Client: What is the target?

Consultant: A YlxR domain-containing protein from Shuttleworthia, possibly just one domain of it. The site spans its N-terminal stretch, neighbouring strands and a glycine-rich loop, and is rich in arginine and methionine.

Client: The binder is a 94-residue minibinder, and these are the sequences.

Target: MSLKHVPMRMCVACRQMKSKRELICLRCKSGSVFIDRDHRGQGRGAYLCQSPDCLAKAIRSKAIDRALGARVDESVLRALSEEM

Starting binder: DRLRRAFEAAKRRVARAARRLGREFRVDGDRAAEEAFEEQRGFSAEEPNPREILRDLADAFFYRVGPRVSPPSRERVRALHRRHYERGFEFLEQ

Predicted complex (target, then binder):
């Protein structure tokens, strides 16, 4: 009857817990990192605030690359920037 | 199937943690866990990701147990939730 609790995730940059639907999800498929806009991809996700500051921090620290075990292409980083 | 197996395995791990935390904080951890399991059964079917089911259930459990503990203990419960998340649920396996 009550609304379902949407699970929380931690932003890889600021490390704050937020509803996973408030975050951008990135996943890795066949060694390639992609933005999982519908949250329907498979595998472990890396989550990031929709914030230029968090994106910049993640880029500097390679936080997304570490979380997914794969290199994040510049085209993906550009796409992320455009969504913010 | 694989999704059901992952969900049941995650339930067992969270149930173990719920019993331990319920004893530590003197609350009905088992009830909180069962509420979380029922809530997340539908959510997991709508967003099927077997590798994240444990995170979903653990988060829902902490969301349900938090209000049950006394106000001074709530900060400690939040710290445990964060620690579980950061350490890949190592706490749930002990």
């Amino acid at each position: 009857m009550s609304l379902k609790h949407v699970p929380m995730r931690m932003c890889v940059a600021c490390r704050q817990m937020k509803s996973k639907r408030e975050l951008i999800c990135l996943r890795c498929k066949s060694g390639s990192v992609f933005i999982d806009r519908d949250h329907r991809g498979q595998g472990r996700g890396a989550y990031l605030c929709q914030s230029p500051d968090c994106l910049a921090k993640a880029i500097r620290s390679k936080a997304i690359d570490r979380a997914l075990g794969a290199r994040v292409d510049e085209s993906v980083l550009r796409a992320l920037s455009e969504e913010m | 199937d694989r999704l059901r197996r992952a969900f049941e395995a995650a339930k067992r791990r969270v149930a173990r943690a719920a019993r331990r935390l319920g004893r530590e904080f003197r609350v009905d951890g088992d009830r909180a866990a069962e509420e979380a399991f029922e809530e997340q059964r539908g959510f997991s079917a709508e967003e099927p990701n077997p590798r994240e089911i444990l995170r979903d259930l653990a988060d829902a459990f902490f969301y349900r147990v938090g209000p049950r503990v006394s106000p001074p203990s709530r900060e400690r419960v939040r710290a445990l939730h964060r620690r579980h998340y950061e350490r890949g649920f190592e706490f749930l396996e002990q």

Consultant: Every structure here, and every gain or loss in binding, is a computational estimate rather than a measurement.

Client: Any binding benefit from E46Y, E52L and R82I?

Consultant: None, they are a large predicted liability, with no reliable bound arrangement. In the starting binder, E46 pairs with target K4, E52 pairs with target R9 and R27 and hydrogen-bonds to G45 and Y47, and R82 bonds to the target's R15 backbone. Removing so much polar chemistry probably explains the loss.

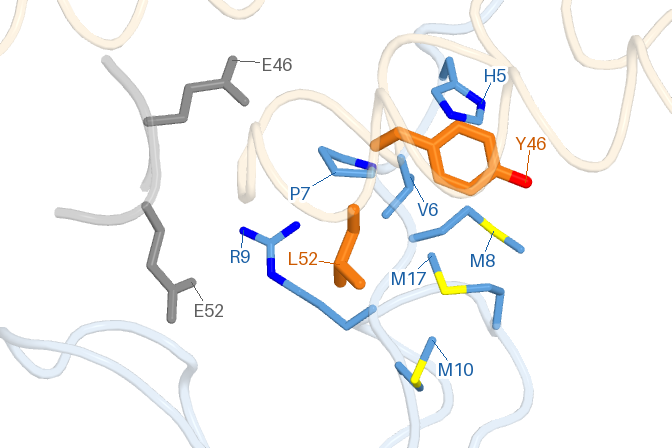
E52L and E46Y overlaid on the earlier pose near target P7, M8 and R9, with old side chains gray, new ones orange and target residues blue. Throughout, dashed lines are the polar contacts of just the one model drawn; a bond that most other predictions lack is treated as absent in the text.

Client: Weaker or stronger: the binder with F43V and N49S?

Consultant: Much weaker, by prediction, and its placement is uncertain. Binder F43 rests against target P7 and K20, while N49 hydrogen-bonds to the backbone of target G41 and G43. The shorter side chains may not reach.

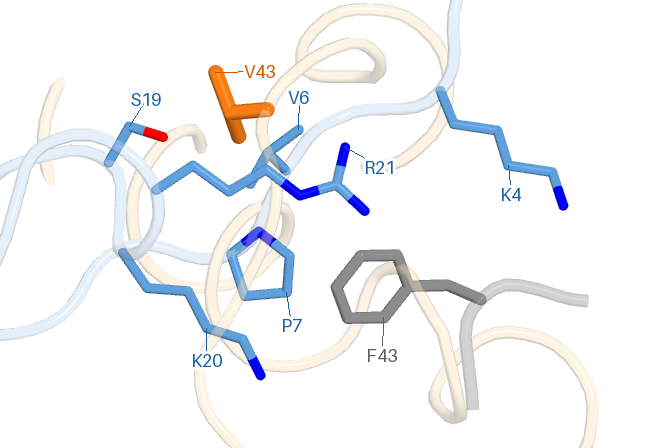
F43V overlaid on the earlier pose near target P7 and K20.

Client: Would F43K, D59S and P72S leave the binder binding any differently from the running best?

Consultant: Yes, more strongly in the prediction, so all are kept. Binder S59 retains the aspartate's hydrogen bonds to target H5 and the M8 backbone without its charge, which may suit these nonpolar surroundings. K43 gives up the phenylalanine's contacts and sits near the like-charged target K4, hardly an obvious help. S72 is off the interface. Elsewhere, binder H81 gains contact with target M17.

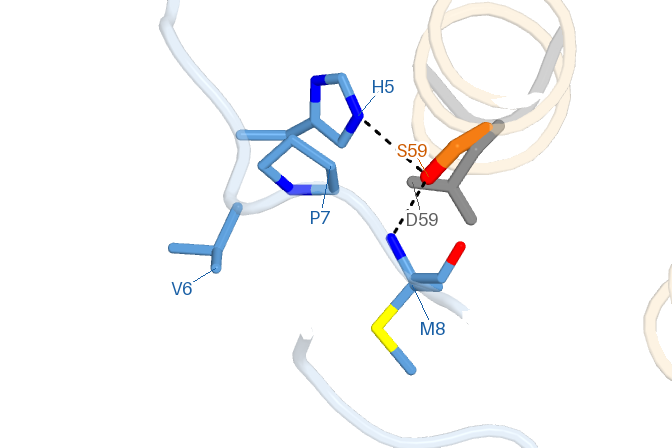
D59S beside target H5, P7 and M8.

Client: What's the likely effect of P48K and Y63P?

Consultant: Likely a large loss in binding, with no dependable complex modelled. Binder P48 only grazes target Q42, but Y63 lies against target H5. Proline removes that ring and may disrupt the third helix, making it the likelier culprit.

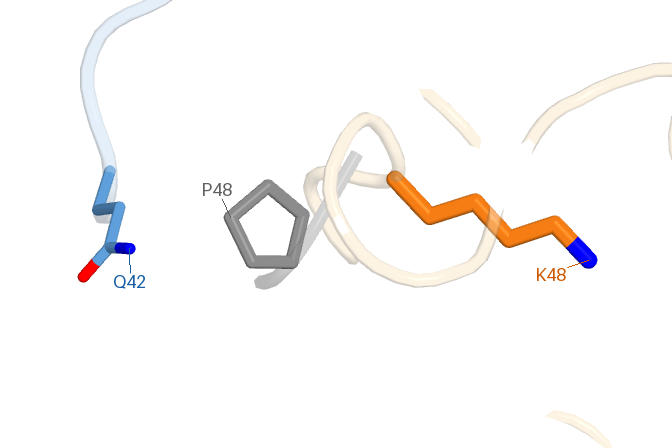
P48K overlaid on the earlier pose near target Q42.

Client: Where does the S59D, Y85R variant stand relative to the running best?

Consultant: Far behind in predicted binding, without a settled position on the target. D59 restores a starting residue, so suspicion falls more on R85. Binder Y85 covers target R9, M10 and M17 and hydrogen-bonds to the M10 backbone. Arginine would trade that aromatic surface for positive charge beside R9.

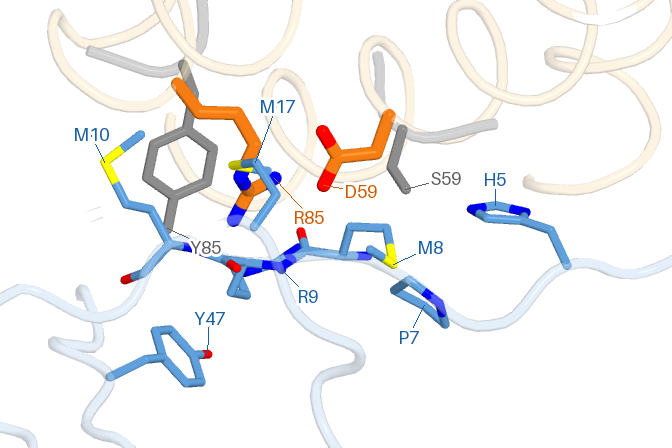
Y85R and S59D overlaid on the earlier pose near target H5, M8, R9, M10 and M17.

Client: Any benefit from E39D, N49L and A60P?

Consultant: None. The predicted penalty is large, and no trustworthy complex emerges. Binder E39 and the backbone of A60 both hydrogen-bond to target H5, while N49 touches target G43. Aspartate may fall short of H5, and proline may distort the helix beside it.

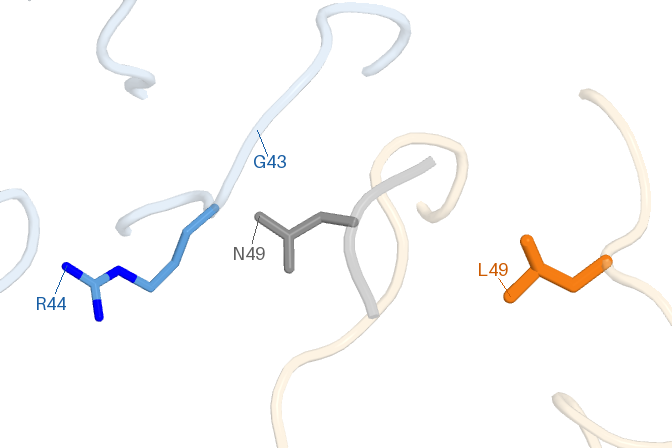
N49L overlaid on the earlier pose near target G43 and R44.

Client: Weaker or stronger with N49E and A58L?

Consultant: Stronger, as predicted, and both carry forward. Binder E49 extends the contact from target G43 to R44, where negative charge plausibly helps, though no salt bridge appears. Position 58 has no lasting target contact before or after, so any contribution is presumably indirect.

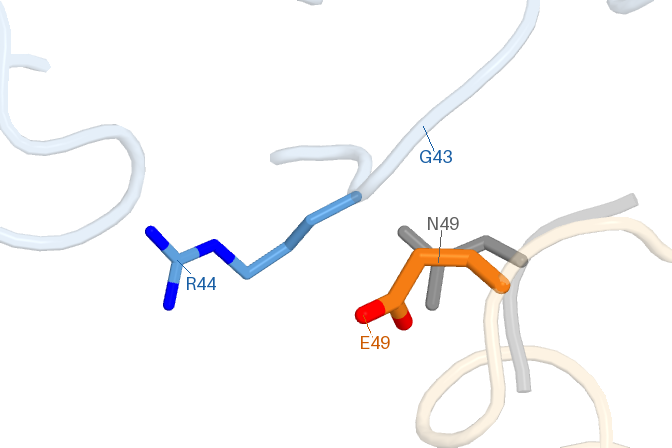
N49E beside target G43 and R44.

Client: Would E39K, Q40G and E52Y change binding?

Consultant: Yes, it is predicted to be far weaker, with no credible docking. Binder Q40 only brushes target H5, but E39 hydrogen-bonds to it, and E52 engages target R9, G45 and Y47. Tyrosine cannot keep the salt bridge to R9, and lysine adds positive charge facing an already basic site.

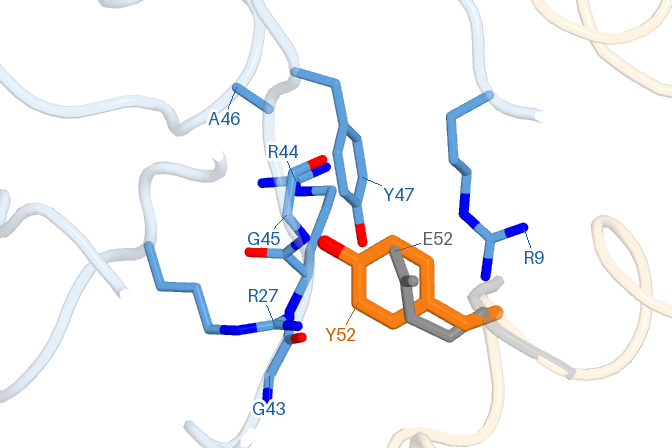
E52Y overlaid on the earlier pose near target R9, R27, G45 and Y47.

Client: What's the likely effect of L3V, Q40L, R55A and P67E?

Consultant: Likely a gain in binding, and this becomes the running best. Binder R55 bonds to the target's G45 backbone but crowds the positive R9. Alanine gives up the bond and keeps touching R9, probably relieving repulsion. L40 makes only slight contact, and binder V3 and E67 make no steady contact. Binder E39 and K43 also reach target L3 now, so credit cannot go to one replacement.

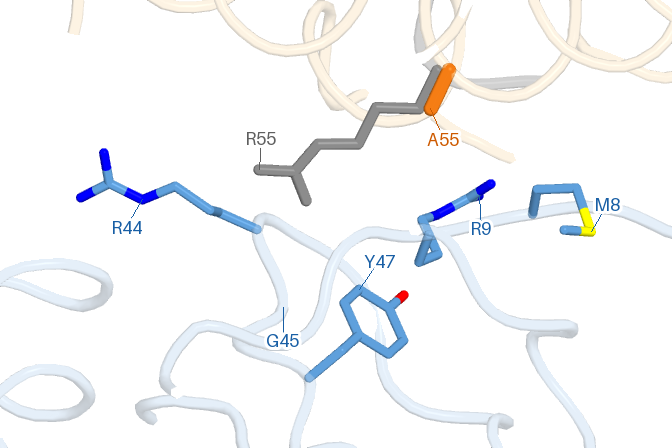
R55A beside target R9, R44 and G45.

Client: Where does the E46V, E49F, Y85A variant stand?

Consultant: Far behind the running best in the prediction. Binder A85 still touches target M17 but loses the tyrosine's contact with R9 and M10, including the backbone hydrogen bond. F49 shifts from target G43 and R44 to Q42 and G43, and position 46 is uninvolved either way. Losing the tyrosine seems the main cost.

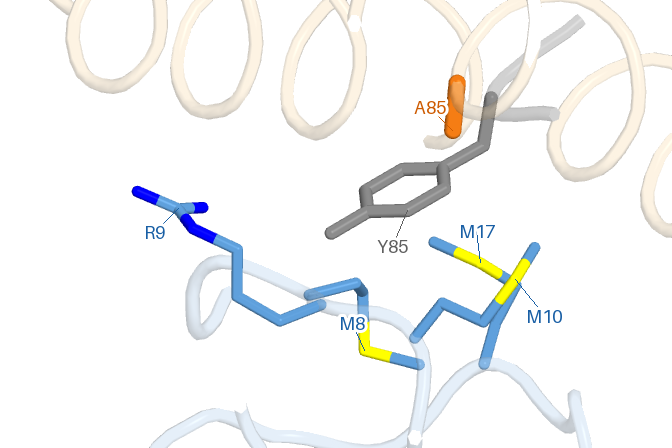
Y85A beside target R9, M10 and M17.

Client: Any benefit from E47Q and E49D?

Consultant: Yes, a predicted benefit, and both stay. Binder E47 only skims target G43, whereas Q47 hydrogen-bonds to the target's G41 backbone. Unlike glutamate, glutamine can donate a hydrogen bond, which may suit this exposed loop. D49 keeps the charge and the contact with target G43 and R44.

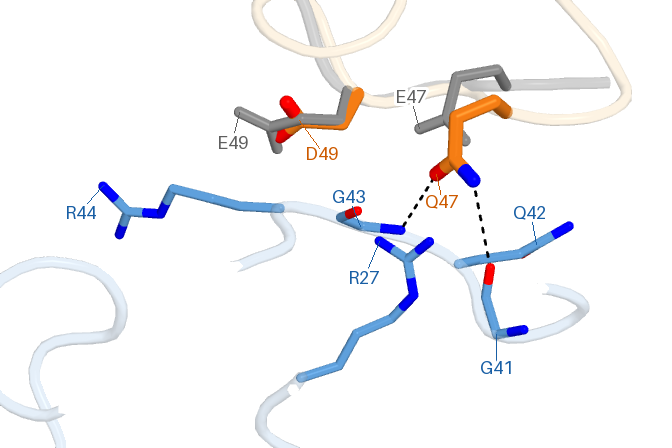
E49D and E47Q beside target G41, G43 and R44.

Client: Weaker or stronger with Q47S and D49E?

Consultant: Weaker, according to the prediction. Binder S47 loses the bond to target G41, presumably being too short. E49 gains a bond to the target's G43 backbone but leaves R44, and binder E52 loses its bond to target G45. The overall grip on that loop seems looser.

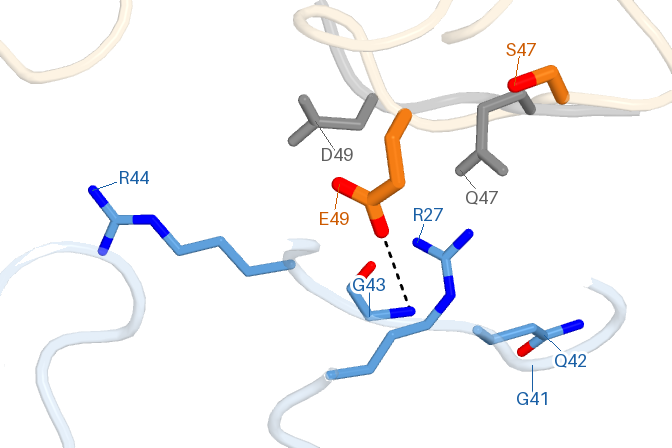
Q47S and D49E beside target G41, G43 and R44.

Client: Would E39A and S59R make any difference?

Consultant: Yes, predicted binding is far weaker, and the bound position is unresolved. Alanine cannot make binder E39's hydrogen bonds to target H5 and the K4 backbone. Binder S59 nestles against target P7 and M8, bonding to the M8 backbone, where arginine is probably too bulky.

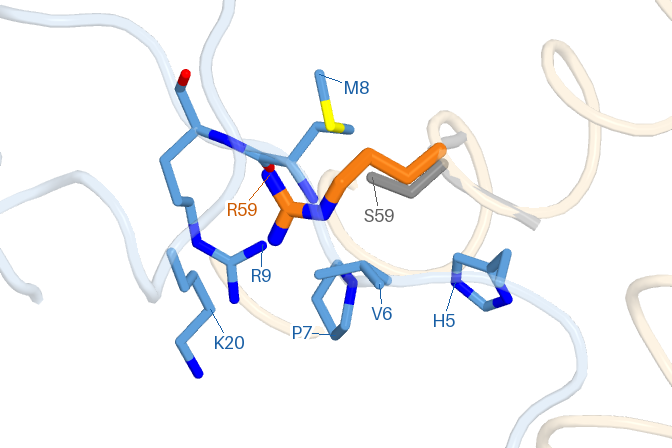
S59R overlaid on the earlier pose near target H5, P7, M8 and R9.

Client: What's the likely effect of E39K and R82M?

Consultant: Likely a loss in binding. Binder K39 merely grazes target H5, giving up the glutamate's hold on L3, K4 and H5. M82 keeps contact with target M17 but loses M10 and the hydrogen bond to the R15 backbone, which methionine's side chain cannot donate. Either change could be responsible.

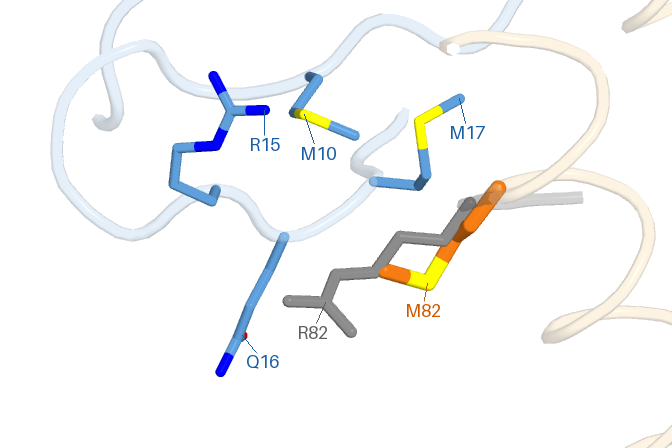
R82M beside target M10, R15 and M17.

Client: Where does the E39D, D56E variant stand?

Consultant: Behind the running best in computed binding. Binder E56 preserves the salt bridge to target R9 and adds contact with H5 and P7. But D39 loses the bonds to target K4 and H5, and binder Q47 loses its bond to target G41. Position 39 appears to need length as well as charge.

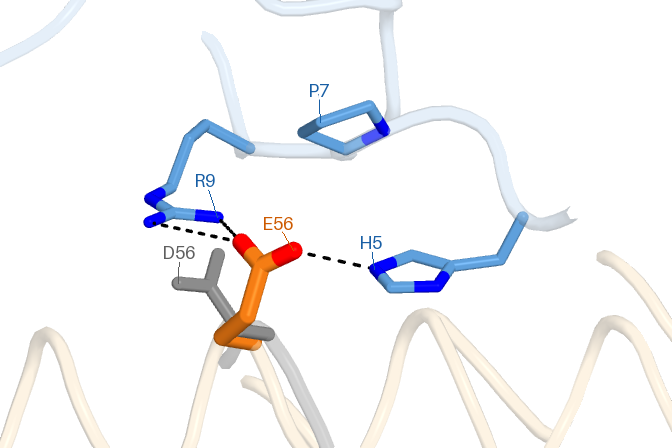
D56E beside target H5, P7 and R9.

Client: Any benefit from P48G, S59A and A60L?

Consultant: None, they are a predicted liability. Binder G48 loses touch with target Q42. A59 still meets target M8 but loses P7 and, lacking a hydroxyl, the backbone hydrogen bond. L60 contacts target H5 as alanine does, yet binder E39 slips from target L3 and K4, perhaps displaced by the added bulk.

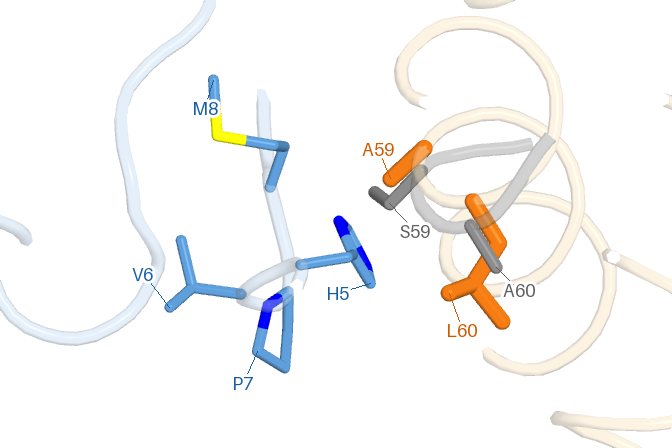
S59A and A60L beside target H5, P7 and M8.

Client: Which design comes out best overall?

Consultant: The candidate that adds E47Q and E49D. It has a confidently modelled interface and is predicted to bind far better than the start, from which it differs by L3V, Q40L, F43K, E47Q, N49D, R55A, A58L, D59S, P67E and P72S.

Final binder: DRVRRAFEAAKRRVARAARRLGREFRVDGDRAAEEAFEELRGKSAEQPDPREILADLLSAFFYRVGERVSPSSRERVRALHRRHYERGFEFLEQ

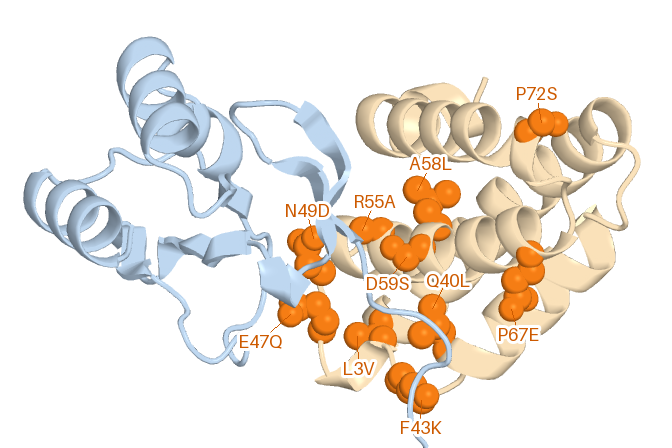
The final complex, with the target pale blue, the binder pale orange and side chains changed from the start as orange spheres.

Client: So what does this target want from a binder?

Consultant: The predictions favor acidic groups facing its basic site, plus hydrogen bonds to its exposed backbone. On the binder, that means E52 and D56 at target R9, E86 at R15, and a full-length glutamate at 39 for K4 and H5. They favor Y85 over the target's methionines and R82 bonding to the R15 backbone. A small serine suits 59, alanine suits 55, and Y63 covers target H5, while Q47 and an acidic residue at 49 meet the glycine-rich loop.

They argue against positive charge beside target R9, bulk at binder 59, prolines at 60 or 63, and giving up E39, E52 or Y85. Since every candidate combines replacements, each of these preferences is an inference.